Designing a minibinder against a bacterial DUF4325 protein

The site posed a mixed chemical problem. Part of it was a set of glycine-rich loops, offering exposed backbone and a few aromatic rings, and part was a strongly acidic stretch running into a helix. A binder had to meet polar backbone, nonpolar surface and negative charge all at once.

The target, a bacterial DUF4325 domain-containing protein: MDSIMIKVATDFSPFPGSRYMSEGKHSGEEFRNNLLAPAFKKALEENKKVIVNLDGTAGYGTSFLEEIFGGLIRENNFDYTEVINRLEIISNEEDYLREDALEFIQDANEARNTDEATI

The starting design, an 84-residue minibinder: DEEVEEEIKRLEKLIYKVQERYVDVDADGNPVVVDREALAIALLPLPAMLRRIERVSRRSPRVRRAIRSLRRMIRWIKRLLRRS

Folding the sequences together gives this model.
Amino acid sequence: MDSIMIKVATDFSPFPGSRYMSEGKHSGEEFRNNLLAPAFKKALEENKKVIVNLDGTAGYGTSFLEEIFGGLIRENNFDYTEVINRLEIISNEEDYLREDALEFIQDANEARNTDEATI
Amino acid sequence: DEEVEEEIKRLEKLIYKVQERYVDVDADGNPVVVDREALAIALLPLPAMLRRIERVSRRSPRVRRAIRSLRRMIRWIKRLLRRS
């Protein structure tokens, strides 16, 4: 399976910032809207994986990571199984970020399921 | 209590403000310091804030990972200041 590669440090910013564009530069909302969500849309159309390389940055706050990964479910309404099957995360400098990313995606999916069940 | 998570969010936001105000990206995509003296002053309280968070016992795995991320971000600013 072919892949679409995104390296945050070089394709976006060496110091990722806050959650929302309204809060400042290099936001998770900006990265997700301009790079990650379009890559997933293309990957679905072309049957590809999306590789996100997190190495080489100043580091990541939880708000940024939740926005870019959880936001794929919450904001872009991608299918959970498709995201999990197509997403690959490279994080050698901060190996624990892979677990954070998966937890944020799972949390967002659970939240969406709860909203669908709310009566 | 959720007090630790709120302190983590506070420190994250402060780090982002420091980076945004005193660090820029040059034409080659490399971070550069805009105002060295101002960055040094803005950096001063960050290690102490992290140490307060680190002293709270009974940390969940997610909290422990967030602390590692905060530590990295503060170290990154320190290294950038030294190189500038």

At the start, the binder's first helix lay along target G17, S18, G24, K25, G61 and T62, and its two strands covered target P14 and F15. Its third helix met the target's T57 to Y60 loop and the acidic stretch from E93 to D107. Each round made replacements in the incumbent, the best design so far, and was compared with it. All structures and binding outcomes here were computed, not measured.

Round 1. The affinity of the Y16F, D24N variant was estimated to be close to the incumbent's. In the first helix, Y16 had hydrogen-bonded to the backbone of target G17 and G61. Phenylalanine lost those bonds but still rested against G17 and S18. Strand position 24 only grazed target F15 either way. The tyrosine hydroxyl therefore seemed to contribute little, and the starting design stayed.

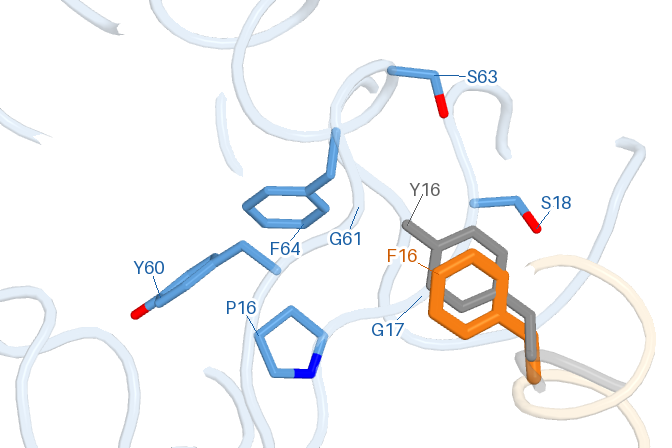
Y16F near target G17, S18 and G61, with the old side chain in gray, the new one in orange and target residues in blue. Here and below, any dashes link polar atoms that lie close in one sampled model; only those that persist from model to model count as bonds in the text.

Round 2. Introducing Y16T, S69F and M73D sharply decreased predicted affinity. The binder shifted to a different pose, in which T16 had no lasting contact. In the third helix, position 69 went from brushing the target to meeting its T62, D100 and F104, while position 73 left target G59 and Y60 to hydrogen-bond with T62. These new contacts evidently did not make up for the original arrangement.

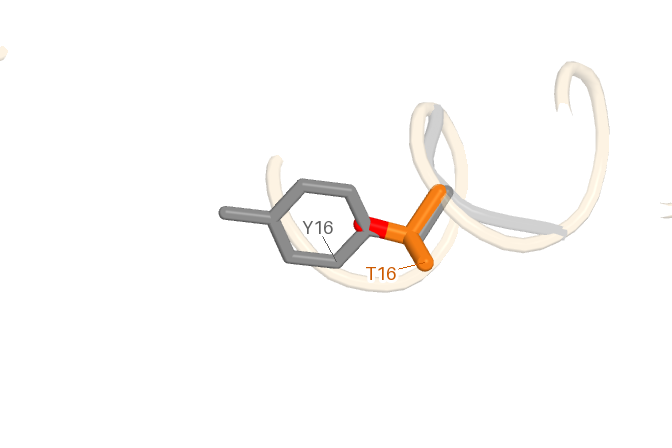
Y16T, with the old binder laid onto the new pose and no target residue close enough to be drawn.

Round 3. Next came R58S with M73I, which were predicted to help binding. Binder loop position 58 had no lasting contact before or after, and isoleucine lay against target G59 and Y60 as methionine had. Elsewhere, binder E12 gained hydrogen bonds to target S63, and binder D24 formed a salt bridge with target K25. A subtle reseating may have been responsible, though neither replacement could be credited alone. Both were carried forward.

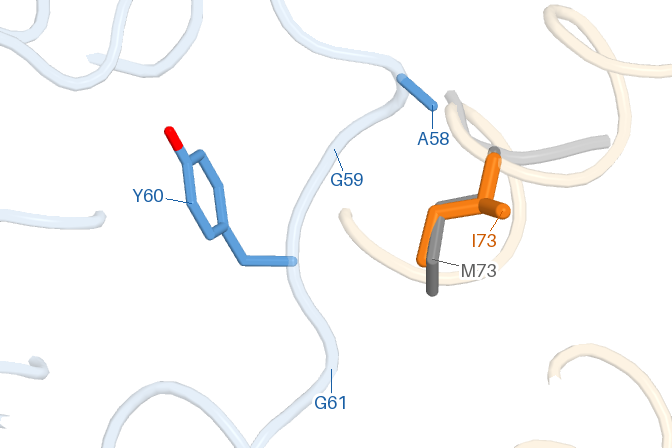
M73I beside target A58, G59, Y60 and G61.

Round 4. For E12R with I73Y, the predicted outcome was a large loss of affinity. No reliable pose emerged. In the first helix, E12 had hydrogen-bonded to target T62 and S63 at the start of a helix, where exposed backbone NH groups generally welcome a carboxylate. Arginine reversed that charge, and tyrosine may also have crowded target G59 and Y60.

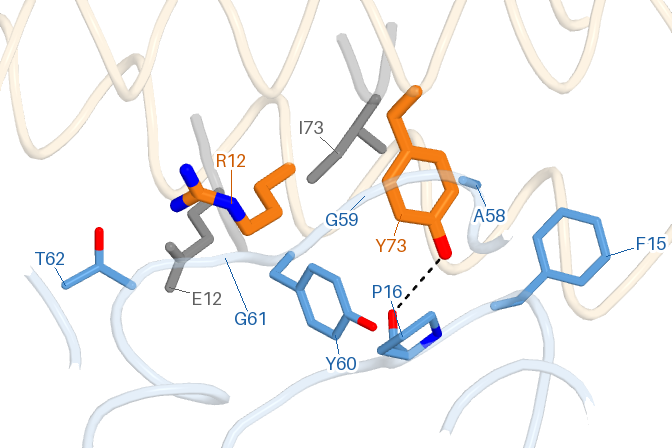
I73Y and E12R near target F15, P16 and A58 through T62.

Round 5. Binding after Y16K, E20K and R68E was computed to be much weaker. The complex had no dependable geometry. Binder E20 had lain against target G24 and K25, so a lysine there could have been repelled by K25. Likewise, replacing R68, which touched target Y96, brought a negative charge to an acidic neighborhood. The lost ring at binder position 16 could not be judged separately.

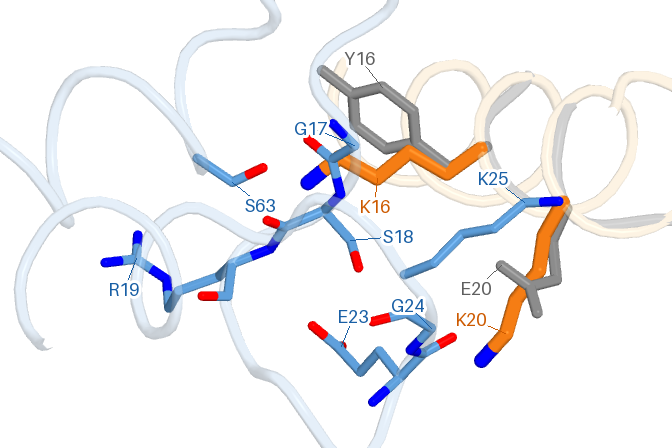
Y16K and E20K near target G17, S18, G24 and K25, with the variant laid onto the earlier design's pose.

Round 6. The binder with E12T and W76L was expected to bind far less avidly than the incumbent. Again, no placement could be trusted. Threonine lacked the reach and charge that E12 had brought to target T62 and S63. In the third helix, leucine offered less surface than the tryptophan that had spanned target F15 and A58. Either loss might have been enough.

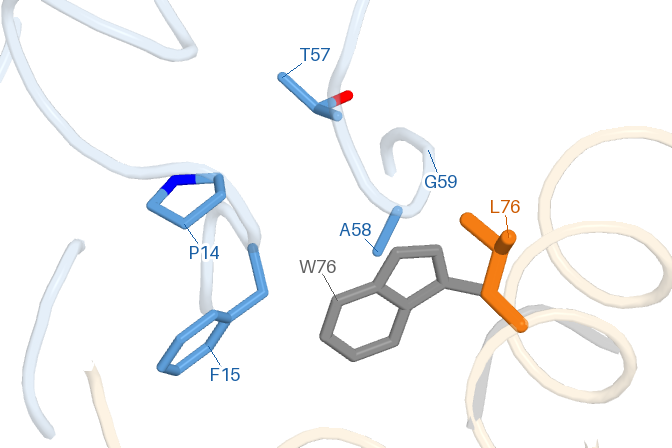
W76L near target F15, T57 and A58, with the variant laid onto the earlier design's pose.

Round 7. The affinity of the Y16Q, R65Y variant was estimated to be far below the incumbent's. Q16 kept the contacts with target G17 and S18, giving up only the bond to G61. The larger change was in the third helix, where R65 had formed salt bridges with target E99, D100 and E103, whereas tyrosine touched only Y96. Losing that charge pairing was the likelier cause.

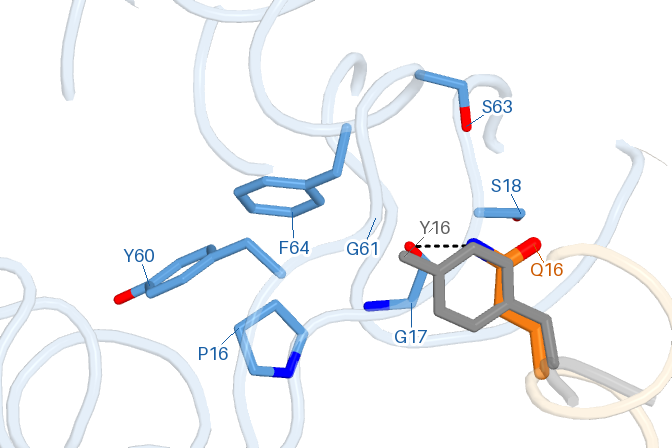
Y16Q near target G17, S18, Y60 and G61.

Round 8. Introducing S69G, R72F and R79K decreased predicted affinity. In the third helix, R72 had hydrogen-bonded to the backbone of target T57 and paired with E93 and E94. Phenylalanine lay against target A58, G59 and E94 but could make no such polar bonds. Position 69 remained marginal and 79 out of contact, although glycine may have loosened the helix. Binder E12 also lost its bonds to the target backbone.

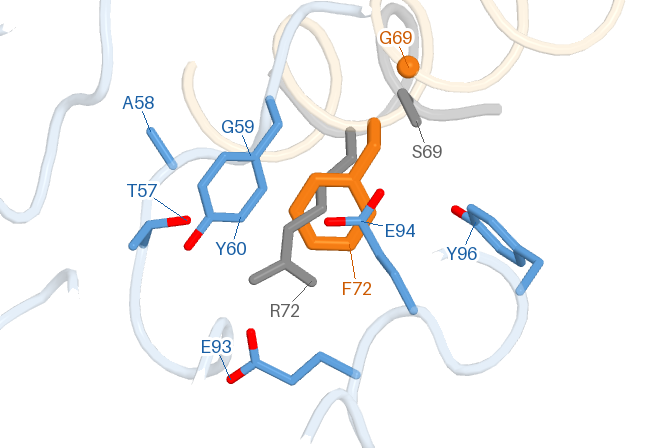
R72F and S69G near target T57 through Y60, E93, E94 and Y96.

Round 9. Then came R65F, R68N and R72Y, which were predicted to hurt binding. F65 still touched target Y96, E99 and D100, but without salt bridges. N68 stayed against target Y96 and gained a backbone hydrogen bond to it. Y72 bonded to target E93 but not to T57, and the binder's contacts with target G24 and K25 lapsed. Stripping three positive charges from the helix facing the acidic stretch plausibly outweighed the new bonds.

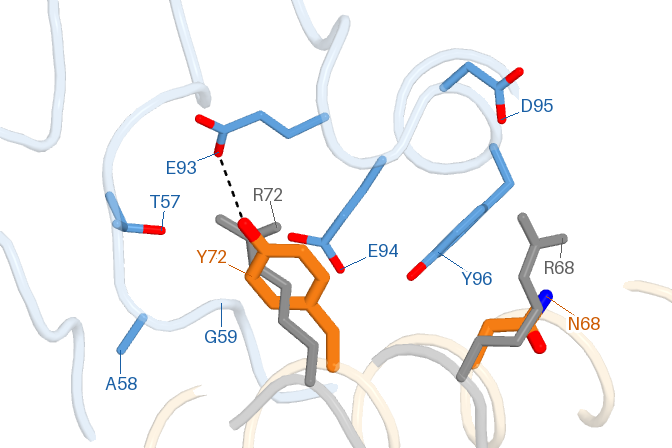
R72Y and R68N near target T57, A58, G59 and E93 through Y96.

Round 10. For E12W with R62T, the predicted outcome was a large loss of affinity. Tryptophan lay against target Y60 and G61 but replaced none of the hydrogen bonds to target T62 and S63. In the binder's third helix, threonine fell out of contact where R62 had paired with target E103 and D107. Polar anchors were thus lost on both helices, and added nonpolar surface apparently could not compensate.

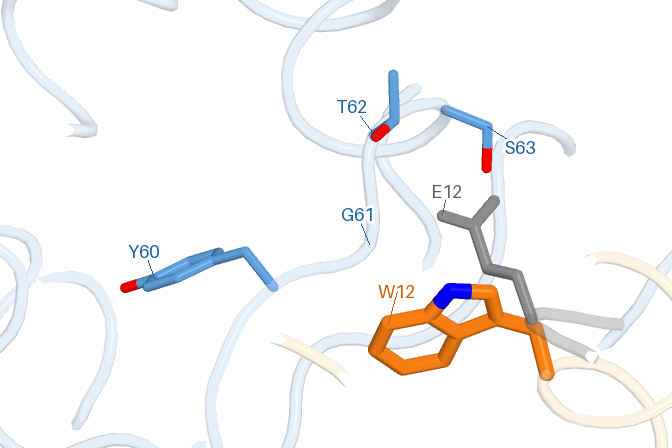
E12W beside target Y60, G61, T62 and S63.

Round 11. Binding after E12Q and R72M was computed to be much weaker. No credible complex was obtained. Glutamine kept the shape of E12 without its charge, hinting that target T62 and S63 preferred a true carboxylate. However, methionine simultaneously removed the polar group that had engaged target T57, E93 and E94, so the blame could not be divided.

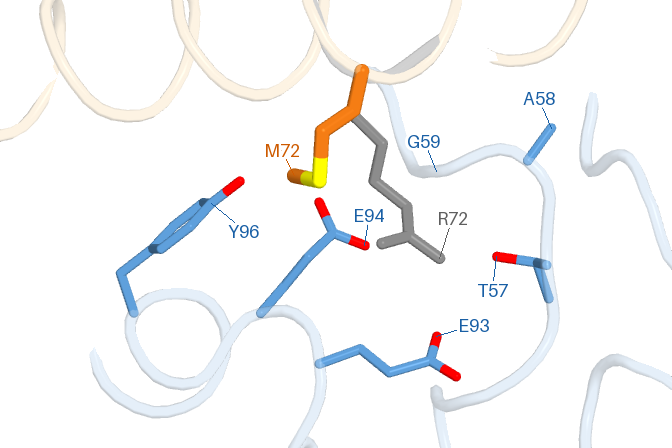
R72M near target T57, A58, E93 and E94, with the variant laid onto the earlier design's pose.

Round 12. The binder with P31Y, S69H and I73V was expected to bind far less avidly than the incumbent. Its pose was left uncertain. P31, on the second strand, had fitted against target P14 and F15, while S69 had only skimmed target Y60, E94, Y96 and L97. Larger rings may have crowded either spot, and valine shortened the side chain facing target G59 and Y60.

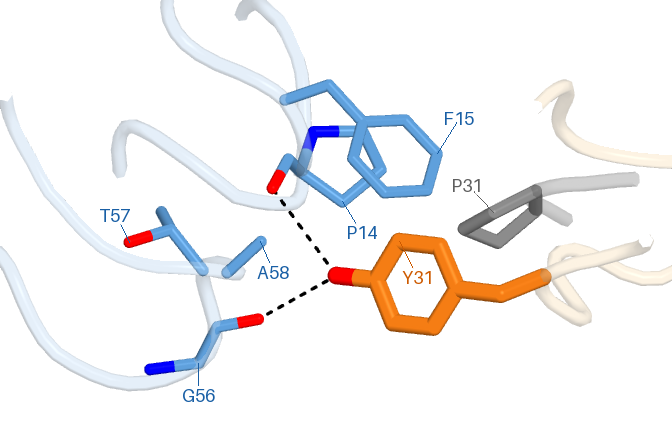
P31Y near target P14, F15, G56, T57 and A58.

Round 13. The affinity of the Y16N, Q19L variant was estimated to be higher than the incumbent's. Asparagine stayed against target G17 and S18, trading the tyrosine's backbone bonds for a hydrogen bond to S18. Nearby in the first helix, Q19 had made only glancing contact, whereas leucine settled against target F15, a natural partner for a nonpolar side chain. Binder R72 also gained a bond to the backbone of target A58. Either replacement could have helped, and both entered the incumbent.

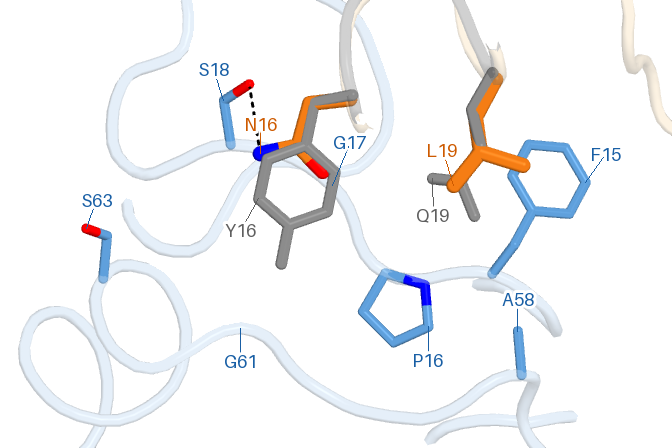
Y16N and Q19L near target F15 through S18, A58, G61 and S63.

Round 14. Introducing N16D, R68K and R72L sharply decreased predicted affinity. No pose was well supported. Aspartate put a charge where asparagine had bonded to target S18, and lysine kept the charge beside target Y96 but lacked arginine's flat end group. Leucine could not reproduce the bonds from R72 to target T57, A58, E93 and E94, perhaps the most disruptive of these changes.

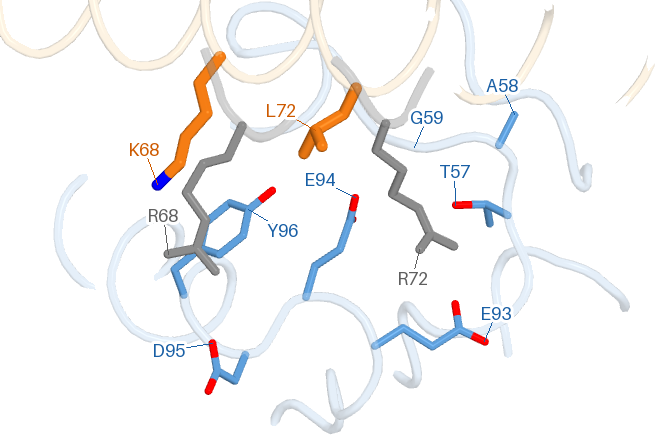
R72L and R68K near target T57, A58, G59 and E93 through Y96.

Round 15. Next were E20D, R72H and I73R, which were predicted to help binding. D20 kept the contacts with target G24 and K25 and added a hydrogen bond from its own backbone to K25. H72 gave up the salt bridges to target E93 and E94 but retained the bond to the T57 backbone. R73 still lay along target G59 and Y60 and now reached the backbone of P16. The gain came even though binder E12 lost its bonds to target S63. It suggested that salt bridges at position 72 were dispensable in this combination, and all three replacements were kept.

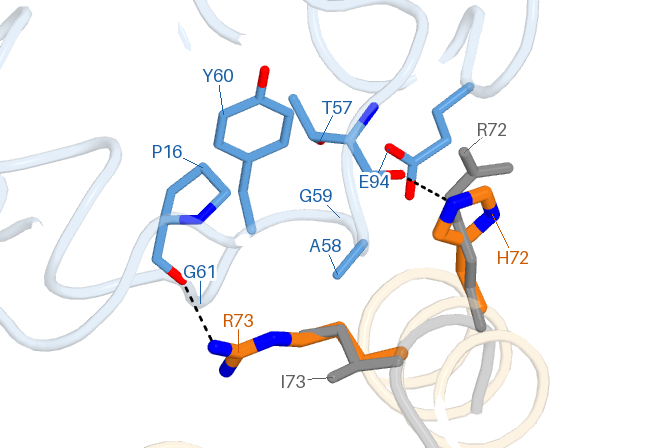
R72H and I73R near target P16, T57 through G61 and E94.

Round 16. For D20Q with H72N, the predicted outcome was a large loss of affinity. Q20 remained against target G24 and K25, but without the negative charge or the extra backbone bond. N72 hydrogen-bonded to target E94 and Y96 instead of T57, and binder R68 lost its salt bridge to target D95 and its bond to Y96. Being polar was apparently not enough at these two positions.

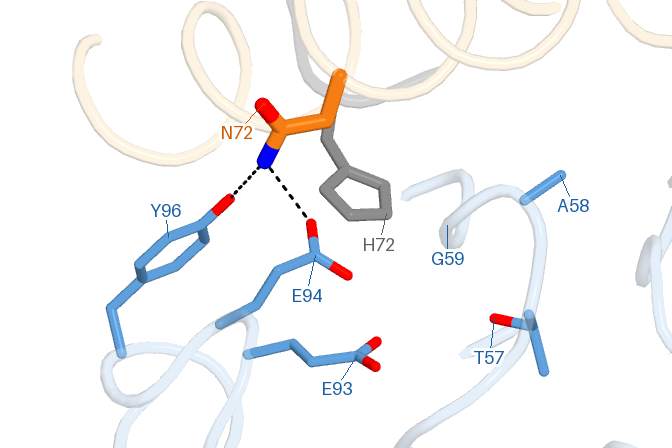
H72N near target T57, A58, G59, E93, E94 and Y96.

The best design overall came from round 15. It carried Y16N, Q19L, E20D, R58S, R72H and M73R relative to the start, and was predicted to bind far better, with a well-defined interface.

Its sequence: DEEVEEEIKRLEKLINKVLDRYVDVDADGNPVVVDREALAIALLPLPAMLRRIERVSSRSPRVRRAIRSLRHRIRWIKRLLRRS

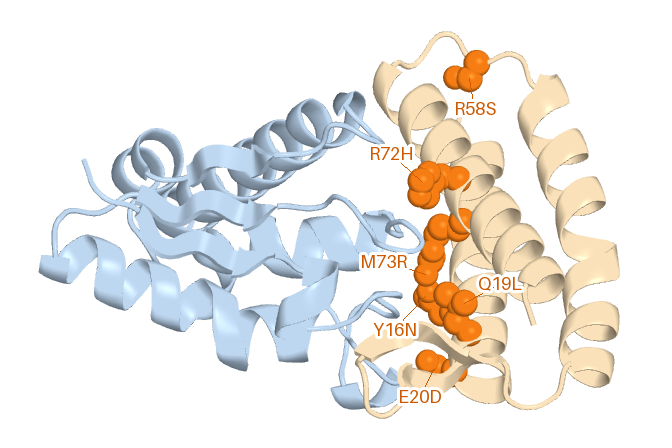
The whole final complex, with the target pale blue, the binder pale orange and side chains that differ from the start as orange spheres.

Because replacements always came in groups, the lessons for single positions remained inferences. At the acidic stretch, the predictions favored arginines at binder positions 62, 65 and 68, paired with target D95, E99, D100, E103 and D107. Around target P14 and F15, they favored a nonpolar cover of binder L19, V23, V25, P31 and W76.

Along the target's loops and adjoining helix, they favored well-placed hydrogen bonds: glutamate at binder position 12 for target T62, asparagine at 16 for S18, and an acidic residue at 20 beside K25. Position 72 did best with histidine or arginine bonding to the target T57 backbone. Position 73 suited a side chain able to lie along target G59 and Y60, with arginine also reaching P16.

The predictions disfavored every variant that replaced binder E12, removed R62 or R65, or put a nonpolar residue at 72. Designs that enlarged S69, shrank W76 or removed the acid at 20 were also expected to bind worse.